The nanobody covered a patch of zebrafish Band 4.1-like protein 4 (epb41l4a) where a beta strand lies beside a helix. In the starting design, CDR3 ran along the strand and reached over to the helix, which CDR2 also contacted.

Target: FYCEVLLLDESKLILTTQQQGIKKSTRGSVVLDYVFSHVNLAETEYFGVRYCDRSHQTFWLDPSKTLAEHKDLIATGPPYTLYFGVKFYAEDPGKLKEEITRYQFFLQVKQDVLQGRLPCAFNISAQLAALAIQSELGDYDPYKHTAGYVSEYRFVPDQKEDLEDSIEQIHKTLLGQVPAEAENNYLAIAKTLEMYGVDLHPVFGEKQAEYFLGLTPVGVVVYKNKTQVGKYFWPRITKVYFKETQFELRVLGRDCNETSFFFDAASKTACKNLWKCCVEHHTFFRMPE

Starting binder: ELQLVESGGGLVQAGGSLTVSCAASGFTFSDYAMGWSRQAPGKERELVAMITSELSTMYADTVEGRFTISRDNAKNTLYLQMNSLKPEDTAMYYCVAGVEGNYTIFPEEYDYWGQGTQVTVSG

Predicted starting complex, target first:
């Protein structure tokens, strides 16, 4: 067994049979524990390890199953590539107990912005990037930070010179913020963005119309053409069911009447994964009585 | 055939603790979502706690912070640790299981039920 776990700081953790005794009969929880210990993480409930199959579907490594039972992972290797990341985005990351937990959230959200998963307007992009530079470089120093220094870093998709100029101006205003403070301020802004903590799953409606279901910290959101067309808070969701490729979400309306919504996933595997992720979000973000 | 057998109920004083357990047989325990439902005299059944096959847990607001659900897949056993018990916790406690693909907050929509174990909190 040979596996690379890509961490959020762009480093790698190499796990092998020879070094760690990890075999296909080893449970996912053992792999997770190695990763959590390596990054010194105690608040582990927010985090997981992902893999991609050949169809570009992503899955969370199941802590209760052996590596051999992850058939879509086993089909990709050896070698195997795993990705450490935030599984459940805290609604308020500022309330996380330990700085190391907030730092990992900061790294994840910074990656989400860079990869375009967390869209933000020009002014917000400049603020976030300036806070990221303050964390990385410290205070603006005219002897170290010569004209164009921002261009050596990437913070957003399609980073242009006008954005880089704005980033530099804001960085100059952040004198005295220590890295942890800048990272917390980054998260305080990012948590307010529409796509913060949204796990998108492609689904189909009538006549194969394409939708996305977003699993979010507050509930399930339905997207059509990048526009929100439905939002169902976790306390209002009373049933999550699947059979074959059909996914059912039942919600309790304001009048106490229940309504079921049906979607089709592209495959049985995608449907079960959607169901599993949805149930995991529901239990994590609490169901009221 | 699937069977759920509860044990560990009894009489306990207010503020006390009690553990109830459920022995499961006749199915692949690790594939099922498991839970505890209770019914107090004259009241409707209430889903008290649930634990998924992935060990994610959920609690009713009335017991959160006081009750802990857990499972031991090697022993096919479900547990409910009840602390800081109140007279309002007096009820028949039932072990419940849902088949794969069926996740619901309503206890009557679970597929399998045990016979129950009585918990009585005095004082």
């Amino acid at each position: 067994f040979y596996c690379e776990v890509l961490l959020l700081d762009e480093s790698k953790l190499i796990l092998t049979t020879q070094q760690q005794g990890i075999k296909k009969s080893t449970r996912g929880s053992v792999v997770l524990d190695y990763v959590f210990s390596h990054v010194n993480l105690a608040e582990t409930e927010y985090f997981g390890v992902r893999y991609c199959d050949r169809s570009h579907q992503t899955f969370w490594l199941d802590p209760s199953k052996t590596l051999a039972e992850h058939k879509d992972l086993i089909a990709t290797g050896p070698p195997y590539t795993l990705y450490f990341g935030v599984k459940f985005y805290a609604e308020d990351p500022g309330k996380l107990k330990e700085e190391i937990t907030r730092y990992q959230f900061f790294l994840q959200v910074k990656q989400d912005v860079l990869q375009g998963r967390l869209p933000c307007a020009f002014n917000i992009s400049a603020q976030l990037a300036a806070l990221a530079i303050q964390s990385e470089l410290g205070d603006y120093d005219p002897y170290k930070h010569t004209a164009g220094y921002v261009s050596e870093y990437r913070f957003v998709p399609d980073q242009k010179e006008d954005l880089e100029d704005s980033i530099e101006q804001i960085h100059k205003t952040l004198l005295g913020q220590v890295p942890a403070e800048a990272e917390n301020n980054y998260l305080a802004i990012a948590k307010t963005l529409e796509m913060y903590g949204v796990d998108l799953h492609p689904v189909f409606g009538e006549k194969q119309a394409e939708y996305f279901l977003g699993l979010t910290p507050v509930g399930v959101v339905v997207y059509k053409n990048k526009t929100q067309v439905g939002k169902y808070f976790w306390p209002r969701i009373t049933k999550v069911y699947f059979k074959e490729t059909q996914f059912e979400l039942r919600v309790l309306g304001r009048d106490c009447n229940e309504t079921s919504f049906f979607f089709d996933a592209a495959s049985k595997t995608a449907c079960k994964n959607l169901w599993k992720c949805c149930v995991e979000h529901h239990t994590f973000f609490r169901m009221p009585e | 055939e699937l069977q759920l057998v509860e044990s560990g109920g009894g009489l306990v004083q207010a503020g006390g603790s009690l553990t109830v357990s459920c022995a499961a047989s006749g199915f692949t325990f690790s594939d099922y979502a498991m839970g505890w439902s209770r019914q107090a005299p004259g009241k409707e059944r209430e889903l008290v706690a649930m634990i998924t096959s992935e060990l994610s847990t959920m609690y009713a607001d009335t017991v959160e912070g006081r009750f802990t659900i857990s499972r031991d897949n090697a022993k096919n056993t479900l547990y409910l640790q009840m602390n800081s018990l109140k007279p309002e916790d007096t009820a028949m406690y039932y072990c419940v299981a849902g088949v794969e693909g069926n996740y619901t907050i309503f206890p009557e929509e679970y597929d399998y039920w045990g016979q129950g174990t009585q918990v009585t909190v005095s004082g």

All structures and binding effects here were computed, and none was checked experimentally. Residues are numbered sequentially along each chain, without an antibody numbering scheme.

## Candidate 1: Y103->V

The CDR3 mutation Y103->V was computed to be strongly unfavorable. The tyrosine had paired its backbone with target V240, nestled against V240, V279, H282 and T283, and hydrogen-bonded to H282. With valine, the binder could not be placed reliably, probably because such a short side chain cannot span strand and helix.

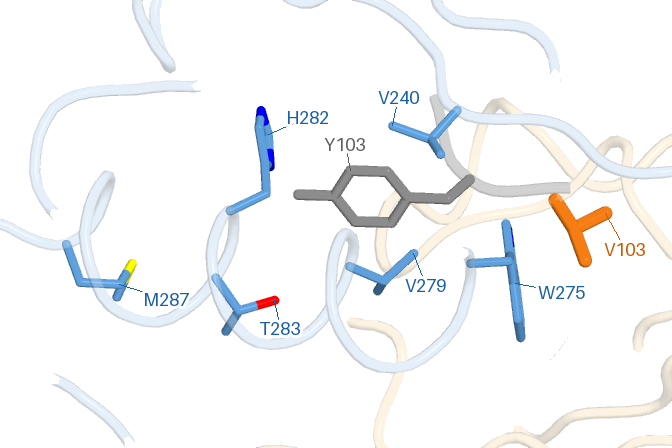
Y103->V, with the old side chain in gray, the new one in orange, and target residues including V240, V279, H282 and T283 in blue. Only one of the repeated predictions is pictured each time, with dashes for its possible hydrogen bonds; a bond that most other predictions lack is treated as absent in the text.

## Candidate 2: N102->V

One position earlier, N102->V left the modelled interaction essentially unchanged. Valine rested against target Y241 as asparagine had, suggesting that the amide was dispensable. Elsewhere, binder Y103 lost its packing against target T283, and binder E109 approached the like-charged target E258. The start remained the best design so far.

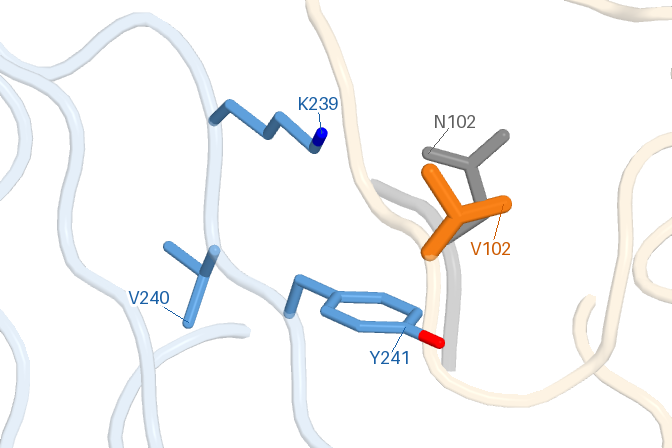
N102->V beside target K239, V240 and Y241.

## Candidate 3: N102->S

N102->S was also computed to be neutral. The smaller serine gave up the packing against target Y241 and only grazed V240, Y241 and W275. New contacts appeared elsewhere, including a salt bridge from binder D61 to target R286, while binder T104 no longer leaned on target K239. These shifts may have offset one another, and serine was not kept.

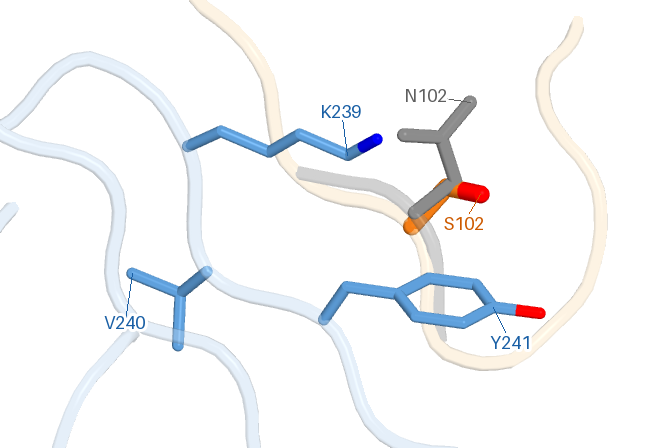
N102->S with target K239, V240 and Y241.

## Candidate 4: N102->T

With N102->T, the modelled interface improved greatly, making this the best design so far. Like serine, threonine only brushed target V240, Y241 and W275. Around it, binder E54 settled against target W275, binder V99 met target Y241, and binder Y103 traded packing for a hydrogen bond with target T283. Binder I105 lost its contacts with target T238.

Threonine's own contacts did not explain the gain. It combines valine's branching with serine's hydroxyl, and since neither helped alone, the two together may have favored a useful loop shape.

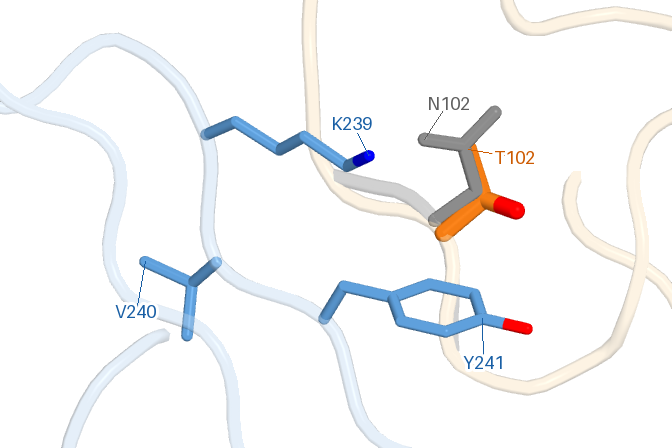
N102->T next to target K239, V240 and Y241.

## Candidate 5: Y103->L

On the T102 background, Y103->L made the modelled interaction much weaker. Tyrosine had lain against target V240, V279 and H282, with hydrogen bonds to H282 and T283, whereas the leucine variant had no dependable binding geometry. Hydrophobicity alone was apparently insufficient, as leucine lacks the ring, reach and hydroxyl.

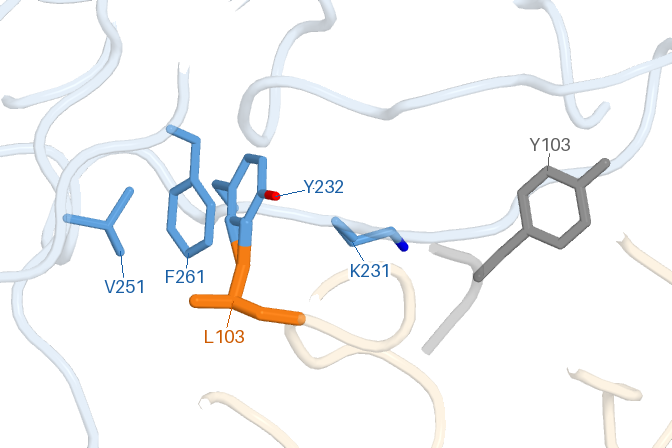
Y103->L, with the old binder superimposed on the new pose near target K231, Y232, V251 and F261.

## Candidate 6: Y103->S

The modelled interface deteriorated sharply with Y103->S. The binder's placement became uncertain, leaving no trustworthy contacts to compare with tyrosine's. Serine retains a hydroxyl but holds it near the backbone, presumably too far from target H282 and T283, and offers little bulk to fill the space beside V279.

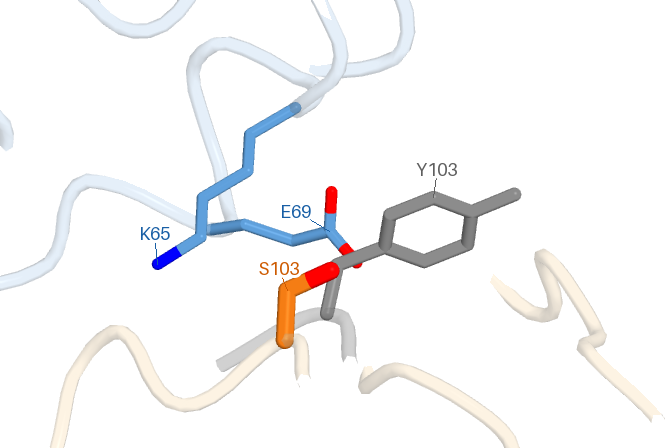
Y103->S, with the old binder overlaid on the new pose beside target K65 and E69.

## Candidate 7: M58->I

In CDR2, M58->I was computed to be highly unfavorable. Methionine had only skimmed target H282 and R286, yet the isoleucine variant yielded no credible complex. Such light contacts did not account for the loss. Branching next to the backbone may have been hard to accommodate here.

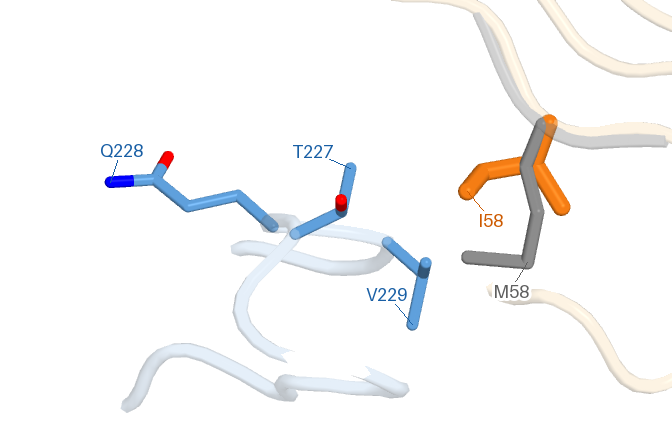
M58->I, with the old binder aligned to the new pose near target T227, Q228 and V229.

## Candidate 8: M58->L

The modelled interaction got stronger with M58->L, which was carried forward alongside T102. Leucine pressed against target R286, where methionine had made only glancing contact. Arginine's aliphatic stem can partner a nonpolar side chain, and leucine branches one carbon farther out than isoleucine, so shape plausibly separated the two isomers.

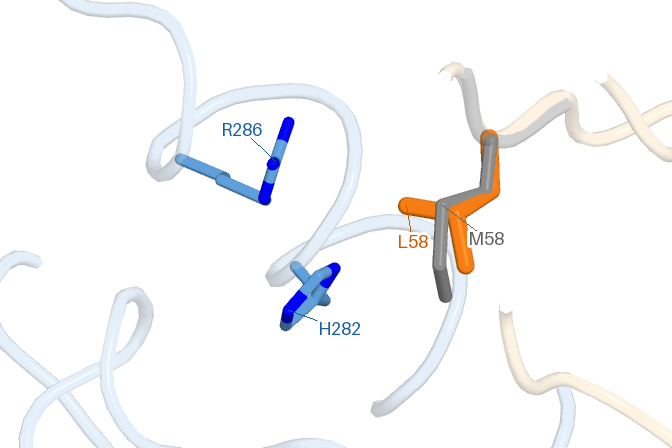
M58->L beside target H282 and R286.

## Candidate 9: T104->N

Back in CDR3, T104->N caused the modelled interface to deteriorate severely. Threonine had hydrogen-bonded to the backbone of target T238 and rested against K239. With asparagine, no reliable arrangement emerged. Its amide can form hydrogen bonds too, but sits farther out and probably could not reproduce that geometry.

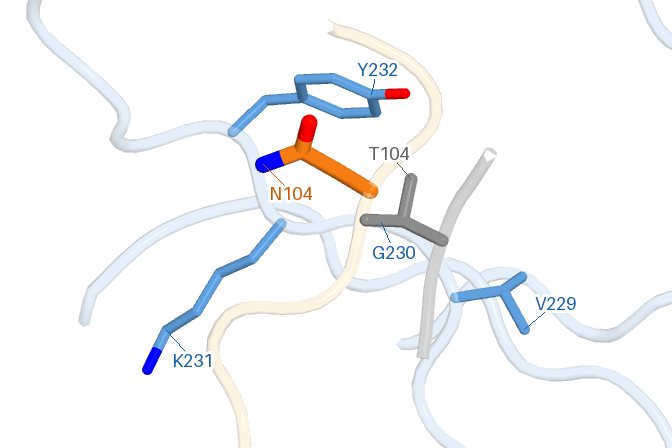
T104->N, with the old binder superimposed on the new pose by target V229, G230, K231 and Y232.

## Candidate 10: T104->L

T104->L likewise left the modelled interaction far weaker. Leucine has no hydroxyl to offer the backbone of target T238, and the binder's position was again uncertain. Both replacements suggested that this spot suited a compact, beta-branched hydrogen-bond partner, so T104 stayed.

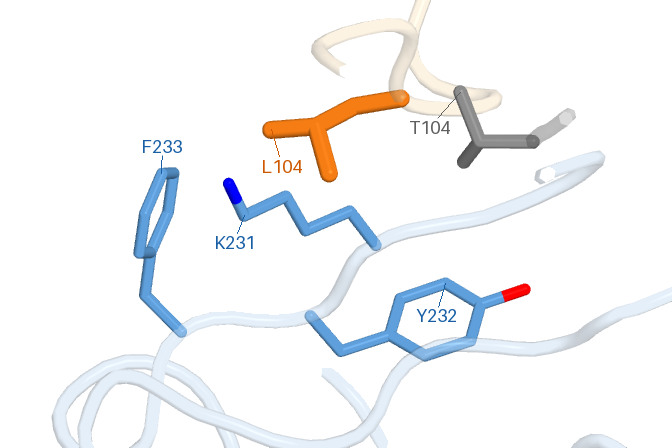
T104->L, with the old binder overlaid on the new pose near target K231, Y232 and F233.

## Candidate 11: F106->H

Farther along CDR3, F106->H was computed to be favorable and joined T102 and L58 in the best design so far. Phenylalanine had lain against target T238 and E258. Histidine gave up the T238 contact but stayed against E258 and added a hydrogen bond to it. A polar ring likely suited the carboxylate better than a purely hydrocarbon one.

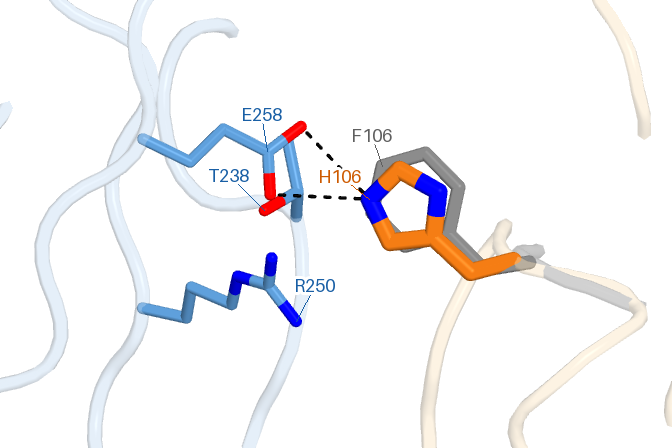
F106->H among target T238, R250 and E258.

## Candidate 12: V99->D

The modelled interface held about level with V99->D, near the beginning of CDR3. Aspartate preserved valine's packing against target Y241, hydrogen-bonded to it and formed a salt bridge with K243. Binder H106 also gained contacts with target T238. The cost of stripping water from a charged group may have cancelled these additions, and V99 was retained.

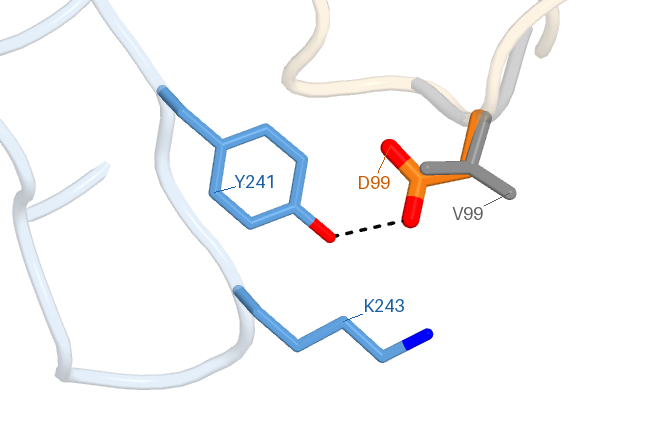
V99->D with target Y241 and K243.

## Candidate 13: G101->R

G101->R, also in CDR3, made the modelled interaction much weaker. Glycine had paired backbone to backbone with target F242. Arginine replaced that link with a side-chain hydrogen bond and added contacts with Y241 and F242, while the backbone bond to target W275 survived.

CDR2 gained contacts with target T283 and R286, but binder T52 lost its contact with target W275, and binder E54 lost its salt bridge to target K272 and neared the like-charged E280. The bulky arginine probably disturbed both the strand pairing and the seating of CDR2, and it was not kept.

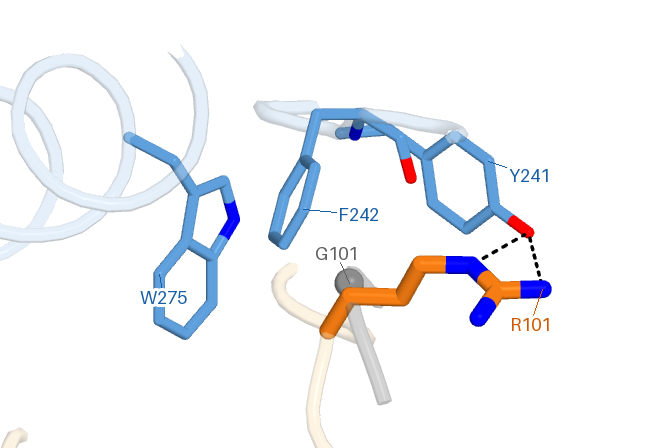
G101->R beside target Y241, F242 and W275.

## Candidate 14: T102->I

T102->I made no appreciable difference to the modelled interaction, so threonine stayed. Isoleucine sat against target Y241, which threonine had only brushed. Binder L58 made closer contact with target R286, while binder I105 lost the backbone pairing and packing with target T238 that it had by then regained.

Because isoleucine matched threonine, the hydroxyl appeared unnecessary. Branching alone was no explanation either, since valine had not helped in the starting design. The contacts left this position's preference unresolved.

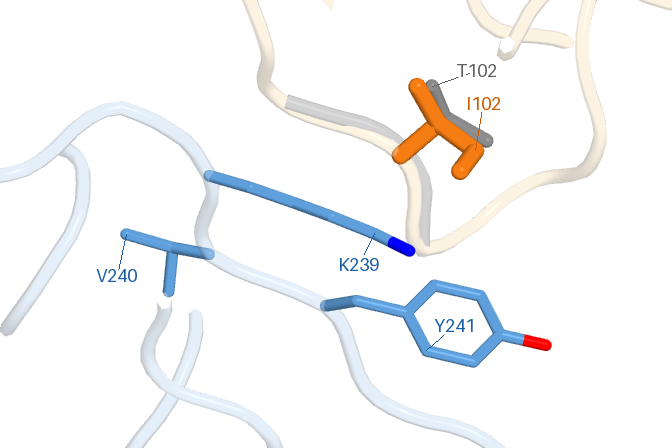
T102->I alongside target K239, V240 and Y241.

## The overall best and what the target favors

The overall best was candidate 11, carrying M58->L + N102->T + F106->H. Its interface was predicted with confidence, and its modelled interaction was far stronger than that of the start.

Final binder: ELQLVESGGGLVQAGGSLTVSCAASGFTFSDYAMGWSRQAPGKERELVAMITSELSTLYADTVEGRFTISRDNAKNTLYLQMNSLKPEDTAMYYCVAGVEGTYTIHPEEYDYWGQGTQVTVSG

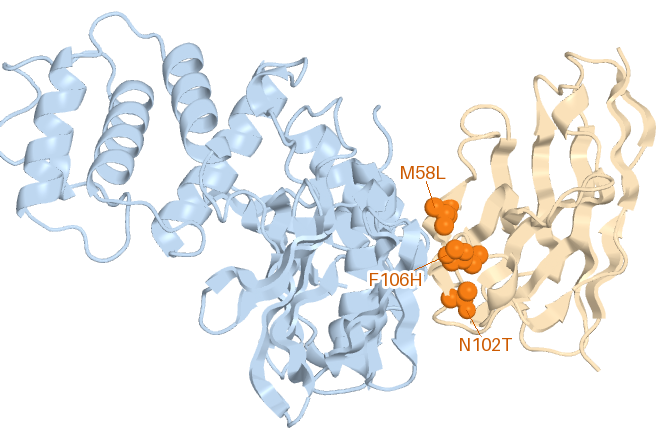
The final complex, with the target in pale blue, the binder in pale orange, and side chains that differ from the start as orange spheres.

The predictions favored a CDR3 whose backbone paired with the target strand, joining binder G101, Y103 and I105 to target F242, V240 and T238, respectively. Around this core, binder E54, D61, E100 and E109 formed salt bridges with the target's lysines and arginines, although no candidate tested them individually.

Among the binder positions that accepted change, the models preferred threonine or isoleucine at 102, a ring able to hydrogen-bond with target E258 at 106, and leucine at 58, though its packing against target R286 came and went between models. Extra polar contacts at 99 brought no predicted benefit.

Above all, the predictions favored keeping glycine at 101 against the strand, tyrosine at 103 to bridge strand and helix, and threonine at 104 to bond with the target backbone. They argued against a bulky arginine at 101, smaller nonaromatic residues at 103, longer side chains at 104, and isoleucine at 58.